# Side-chain substitutions in a minibinder against a phage terminase small subunit

The target was a P27 family phage terminase small subunit from Actinomycetes, possibly a single domain of the protein.

Target sequence: MTDTAPTPAPAPATLGEHGAALWDRLLTHLTFDVHELVILATACAMADKIAALDAAVAEDGYMVTSARGARRVHPAIAESRQLALAQARIFVALRVPQGYSTSQTPSGPLRQAQRRGMRGVQQLPRSA

Starting minibinder, 64 residues: SLDEKILELKDKIVNGVGKYLRAILGEGDEEAEKKIEKFVRELKNDPKIKTVDDMVAAVNKFLQ

Predicted structure:
Amino acid sequence: MTDTAPTPAPAPATLGEHGAALWDRLLTHLTFDVHELVILATACAMADKIAALDAAVAEDGYMVTSARGARRVHPAIAESRQLALAQARIFVALRVPQGYSTSQTPSGPLRQAQRRGMRGVQQLPRSA
Amino acid sequence: SLDEKILELKDKIVNGVGKYLRAILGEGDEEAEKKIEKFVRELKNDPKIKTVDDMVAAVNKFLQ
């Protein structure tokens, strides 16, 4: 049991299930400076929006009927894609290794992208 | 806490947000650069911005 590493910052309260899970996973493995945490939280919040948009598409299907009767591609598809692109740009700018960003599966060996400090496991809770 | 660090280091944190917004939106858009500079100045000076959640909401709104 290793217990010498600092405790990661808790997920901001406005993150939903998907955002908080991503935040916790990233901070388990990576160290971020305080000035990076706001934009990191923004990227995590995008995961919640992406999940909600994707759920709407799963519920409604890829094609929907407008009020005028026309068949159209579900507008949430394009919105979800734009959020995923913005999220990926945030992770690239933060130099998050692709194996930690959840939306990407490496097809081969990961690049040496150790631009961030590696975080040790932190178990110590803080006094309230 | 993280919220306490926001209060202590607000200017540094907001400058960092601006750096990453420039990386996200691209360097070739003069209007985006002007909007980012204005947003950074406004965020630094907004007394309602006190927490990480406040800043995240502001950044999300700016990106929409």

The site comprised a largely hydrophobic helical stretch from V34 to M46, the helical residues W23, R89, I90, A93 and L94, and a loop spanning A9 to T14. The binder approached it with helices 1 and 3. Binding was never measured; all structures and outcomes were computed. Each variant was built from and compared with the baseline, the best design up to that point.

## 1. L2A

L2A rendered the binder less sticky toward the target in the prediction. In helix 1, L2 had rested against target W23 and L37; with alanine, no reliable binding arrangement emerged. A methyl group was probably too short to reach this hydrophobic patch, and L2 was kept.

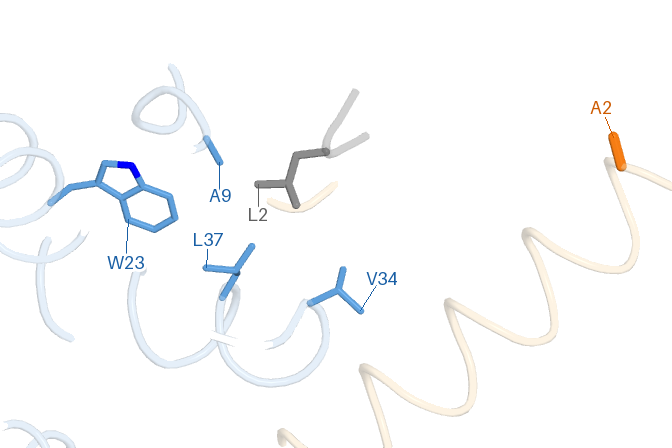
L2A laid onto the earlier design's pose near target W23, V34 and L37, with the old side chain gray, the new one orange and target residues blue. Dashes in these pictures mark polar contacts in a single prediction; the text follows the consensus of the predictions, so the two can differ.

## 2. V59I

Relative to the baseline, V59I made the predicted interaction stronger. In helix 3, valine had contacted target T42, whereas isoleucine also reached I39, plausibly burying more hydrophobic surface with its extra carbon. Binder I6 also gained contact with target V38. This variant became the baseline.

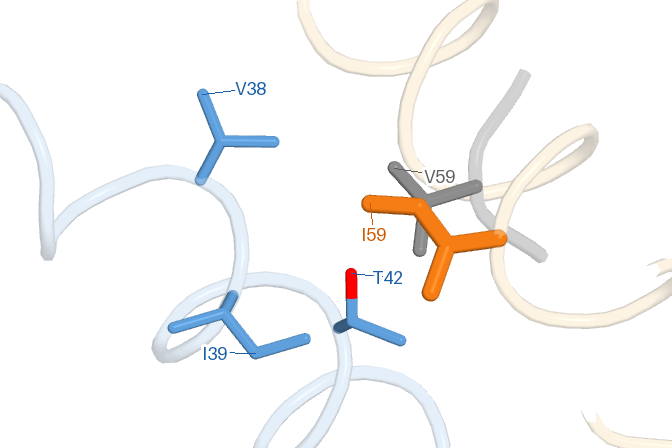
V59I beside target V38, I39 and T42.

## 3. Y20L and D46N

Y20L with D46N was computed to be favorable. In helix 1, Y20 had hydrogen-bonded to target E36 and contacted I39, A93 and L94. Leucine gave up the hydrogen bond and A93 but added H35, while binder I6 and I13 lost target V38. Loop residue 46 made no lasting contact in either form. Compact nonpolar packing may have outweighed the hydrogen bond, although neither substitution was tested alone. Both were carried forward.

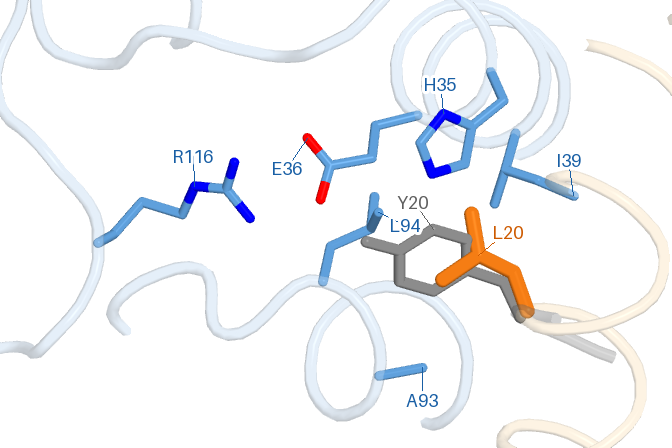
Y20L among target H35, E36, I39, A93 and L94.

## 4. K5Q, V17I and V52I

Incorporating K5Q, V17I and V52I boosted predicted affinity. In helix 1, residue 5 stayed against target V34, and I17 added H35 to its V38 contact. In helix 3, I52 extended beyond target P12 to V38 and A41. Binder I24 lost target I39. The larger isoleucines may have filled the interface better, but the individual contributions were unresolved. All three entered the baseline.

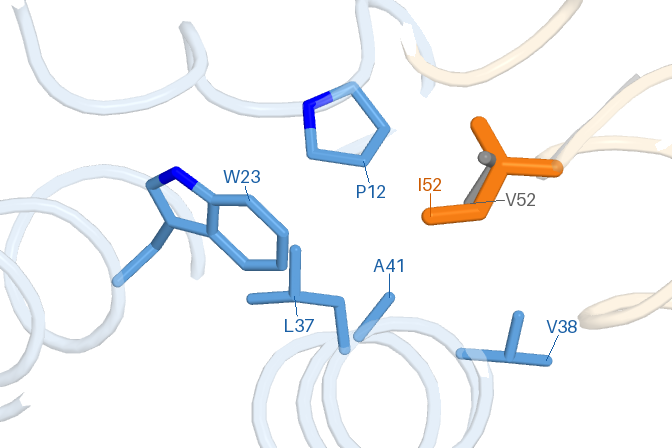
V52I near target P12, V38 and A41.

## 5. L20A

With L20A swapped in, the design ended up a far weaker binder in the model. Leucine had lain among target H35, E36, I39 and L94; alanine only grazed I39, and the binder shifted position. Bulk here apparently helped seat helix 1. L20 was retained.

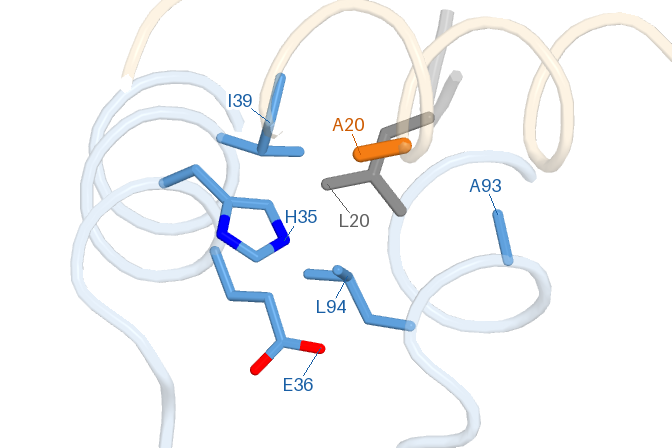
L20A facing target H35, E36, I39 and L94.

## 6. L21I and I59E

With L21I and I59E introduced, predicted affinity fell sharply. L21 in helix 1 had only brushed target I39, whereas I59 had packed against I39 and T42. The variant could not be placed with confidence. Burying a charged glutamate was a likely cause, though L21I may have contributed. Neither was kept.

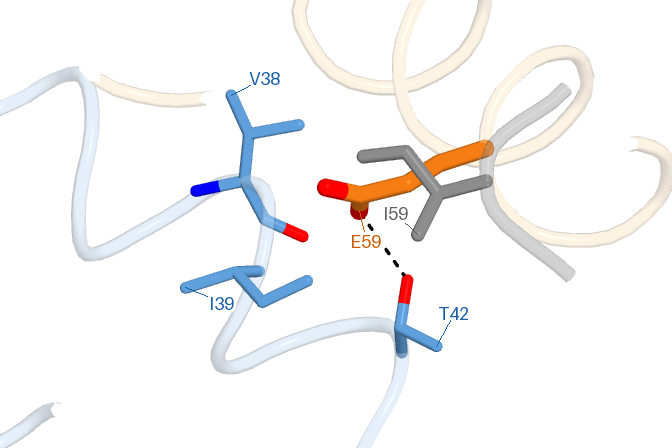
I59E beside target V38, I39 and T42.

## 7. G16N and I17N

G16N and I17N left the modelled binder much less sticky. In helix 1, N16 packed against target H35, which glycine had scarcely reached. However, N17 only skimmed H35, V38 and I39, where isoleucine had sat firmly on the first two, and binder I52 lost target A41. Lost hydrophobic packing probably outweighed the new contact. The baseline stood.

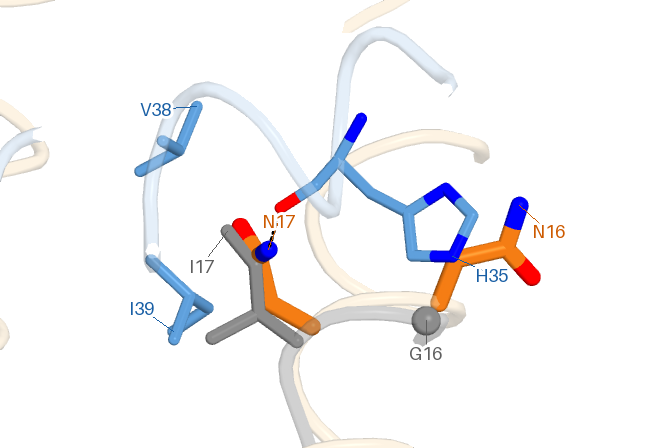
G16N and I17N near target H35, V38 and I39.

## 8. I13A and L21K

Compared with the baseline, I13A and L21K made the computed interaction far weaker, with no dependable pose. Alanine removed most of the helix 1 side chain that had covered target V34 and H35, and lysine introduced a charge near I39. Either could have been responsible, and both were discarded.

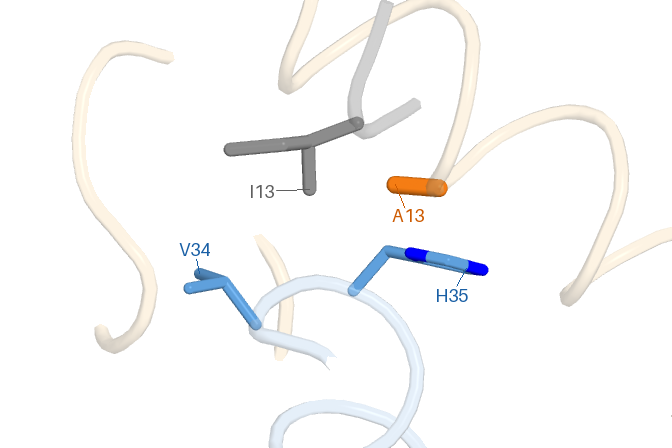
I13A beside target V34 and H35.

## 9. V14I

V14I had essentially no predicted effect. Neither side chain at this helix 1 position made persistent contact with the target, so the extra carbon presumably added nothing to the interface. V14 remained.

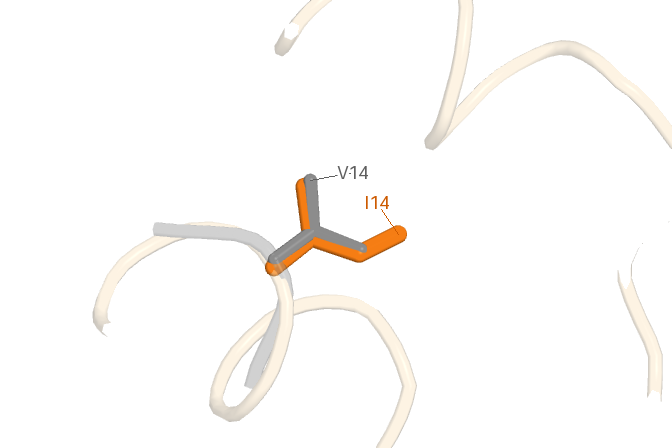
V14I, with no target residue close enough to draw.

## 10. I52S

Incorporating I52S reduced expected affinity. Isoleucine had bridged target P12, V38 and A41, whereas serine held no stable contact. A small polar side chain appeared poorly suited to this nonpolar patch, and I52 stayed.

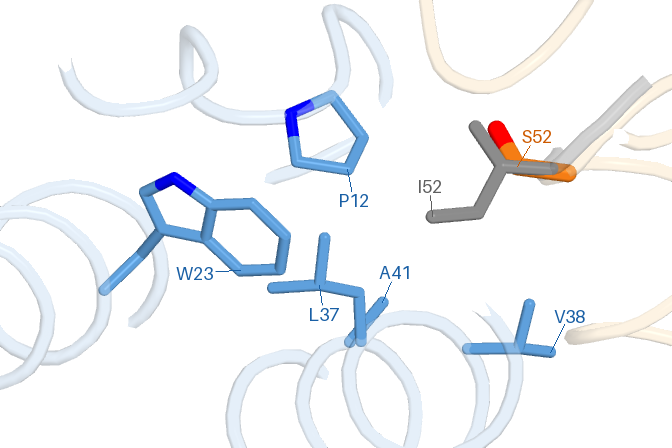
I52S near target P12, V38 and A41.

## 11. A23F and I59V

Swapping in A23F and I59V gave a much weaker predicted binder. In helix 1, F23 settled against target A93, which alanine had only grazed, but V59 lost I39 while keeping T42. Binder L2 lost target V34 and I52 lost P12 and A41, while binder I6 gained V34 and V56 gained V38. Undoing variant 2 probably contributed; the effect of A23F was not isolated. Neither was adopted.

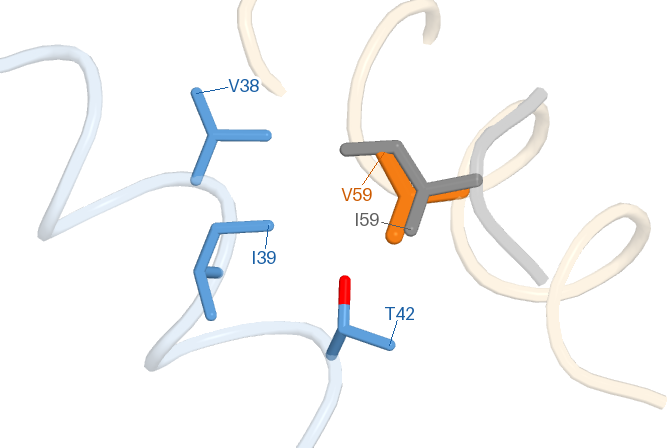
I59V beside target V38, I39 and T42.

## 12. I13F

With I13F introduced, computed affinity fell steeply. Isoleucine had fitted against target V34 and H35, but phenylalanine yielded no reliable complex. Hydrophobicity alone thus seemed insufficient, and the ring may have been too bulky. I13 was retained.

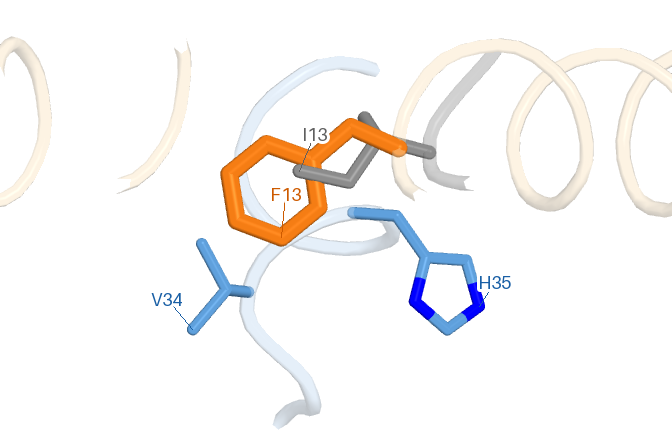
I13F beside target V34 and H35.

## 13. I13W and I52T

I13W and I52T rendered the binder far less sticky in the prediction and left its placement uncertain. Tryptophan put a still larger ring where I13 had met target V34 and H35. Threonine shortened the side chain facing P12, V38 and A41 and made it polar. Both resembled earlier unfavorable substitutions, and neither was kept.

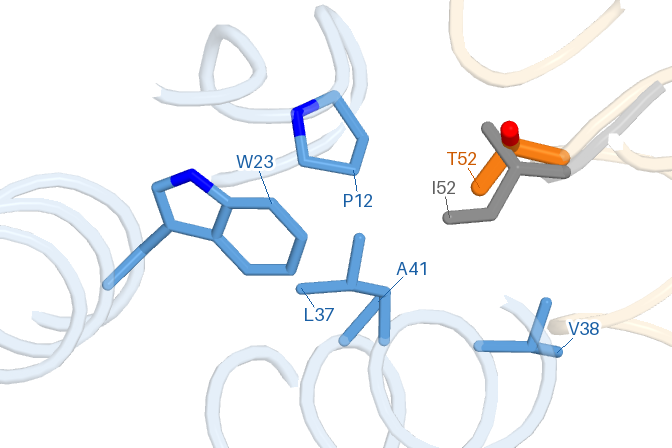
I52T near target P12, V38 and A41.

## 14. L20I, A23P and I52A

Against the baseline, L20I, A23P and I52A weakened the modelled interaction. I20 kept leucine's partners, and P23 still brushed target A93, although proline can distort a helix. A52 lost target V38 and A41 and scarcely reached P12. Binder I17 traded target H35 for I39, and L2 lost V34. Reduced packing at position 52 was one plausible cause. The baseline was unchanged.

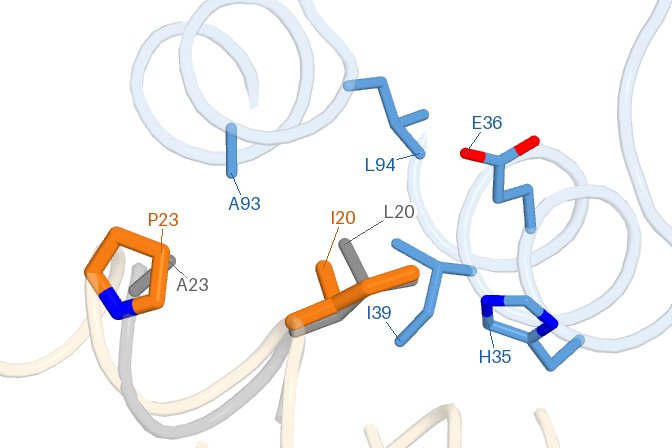
L20I and A23P near target H35, E36, I39, A93 and L94.

## 15. L9F and L20Y

L9F with L20Y was predicted to be strongly unfavorable. Residue 9 in helix 1 had no consistent target contact before or after. Y20 recovered target A93 and the E36 hydrogen bond, but both it and binder I17 lost target H35. This agreed with variant 3 in suggesting a preference for leucine, though an indirect effect of L9F remained possible. Both were dropped.

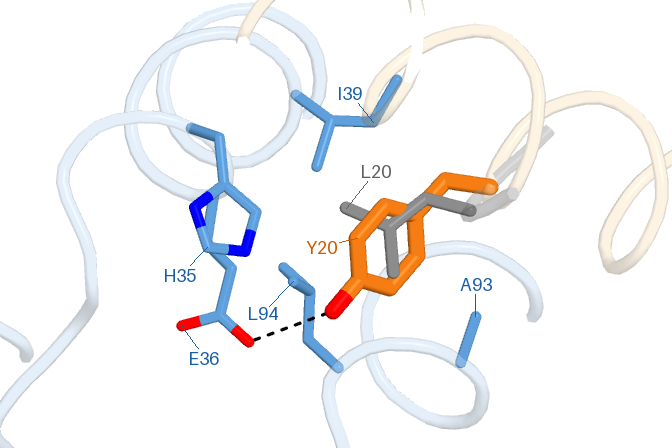
L20Y among target H35, E36, I39, A93 and L94.

## 16. Q5L, I13L and V56I

Incorporating Q5L, I13L and V56I greatly reduced predicted affinity. Q5 had contacted target V34, I13 had met V34 and H35, and V56 in helix 3 had covered A41 and T42. The variant had no trustworthy pose, so contacts could not explain the loss. None was carried forward.

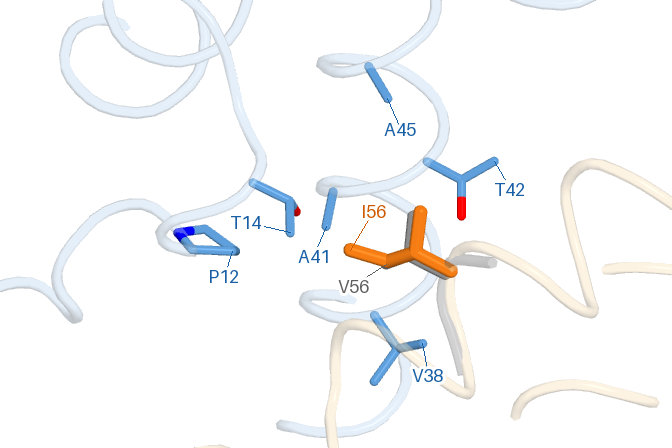
V56I near target V38, A41, T42 and A45.

## 17. L2E

With L2E swapped in, the design was expected to bind far more weakly. Leucine had lain against target V34 and L37, whereas glutamate found no lasting partner. Binder Q5, I17 and I52 also lost target V34, H35 and P12, respectively. A charge beside this nonpolar patch apparently loosened the wider interface. L2 stayed.

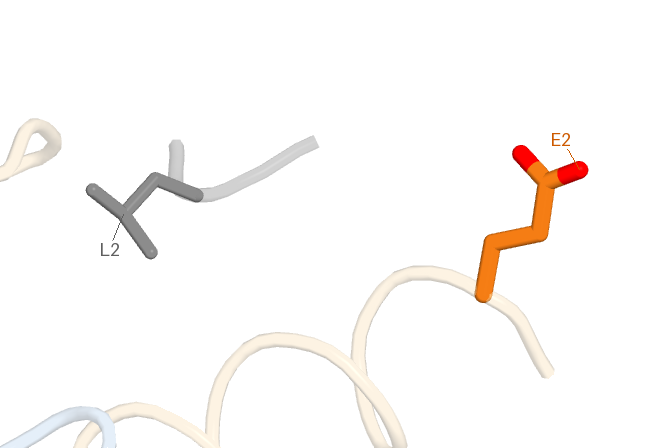
L2E, with the old binder laid onto the new pose and no target residue close enough to draw.

## 18. L2V, L9Y and G16H

With L2V, L9Y and G16H introduced, modelled affinity fell sharply. V2 only skimmed target A9, V34 and L37, residue 9 remained unengaged, and H16 packed against H35. Binder I24 lost target R89, I52 exchanged A41 for L37, and D53 moved its hydrogen bond from T14 to the A13 backbone. Shortening residue 2 may have contributed, as in variant 1. The baseline was retained.

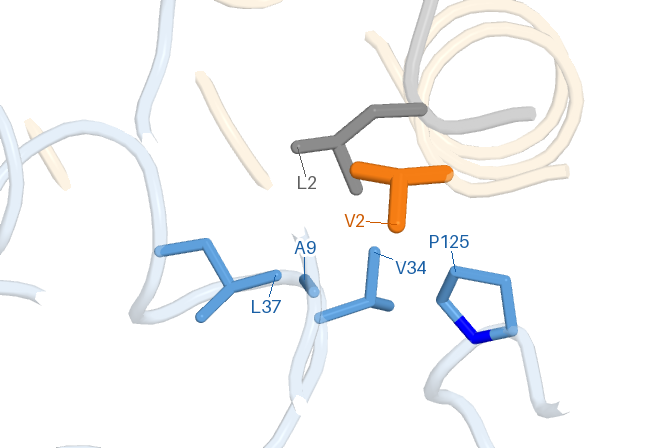
L2V near target A9, V34 and L37.

## The best design and what the target favored

Variant 4 was the best overall and was predicted to bind far better than the starting design. It carried K5Q, V17I, Y20L, D46N, V52I and V59I.

Final sequence: SLDEQILELKDKIVNGIGKLLRAILGEGDEEAEKKIEKFVRELKNNPKIKTIDDMVAAINKFLQ

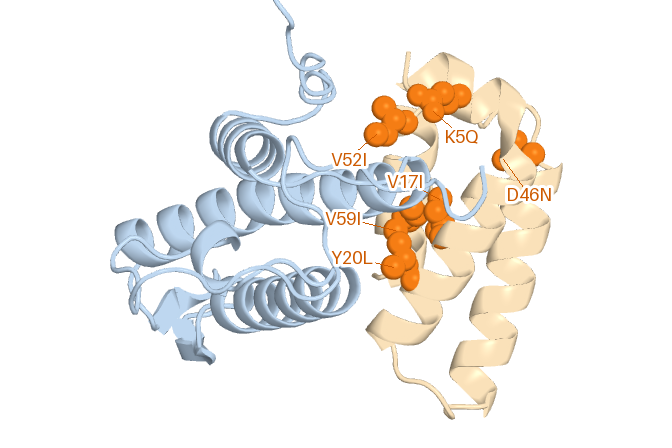
The final complex, with the target pale blue, the binder pale orange and side chains that differ from the start as orange spheres.

The predictions favored closely fitted aliphatic side chains along the target's V34 to T42 surface. On binder helix 1, these were leucine at position 2 against target V34 and L37, isoleucine at 13 against V34 and H35, and leucine at 20 against H35, E36, I39 and L94. Isoleucine at 17, against H35 and V38, was supported only by combined substitutions. On helix 3, the predictions favored isoleucine at 52 against P12, V38 and A41, and at 59 against I39 and T42. Binder Q5, I24, M55 and V56, with the D53 hydrogen bond to target T14, completed the interface but were not tested individually.

The predictions disfavored alanine at binder positions 2 and 20, glutamate at 2, serine at 52 and aromatic bulk at 13. Combined substitutions also argued against asparagine at 17, tyrosine at 20 and glutamate at 59. Added contacts at positions 16 or 23 did not rescue variants that had lost aliphatic packing elsewhere.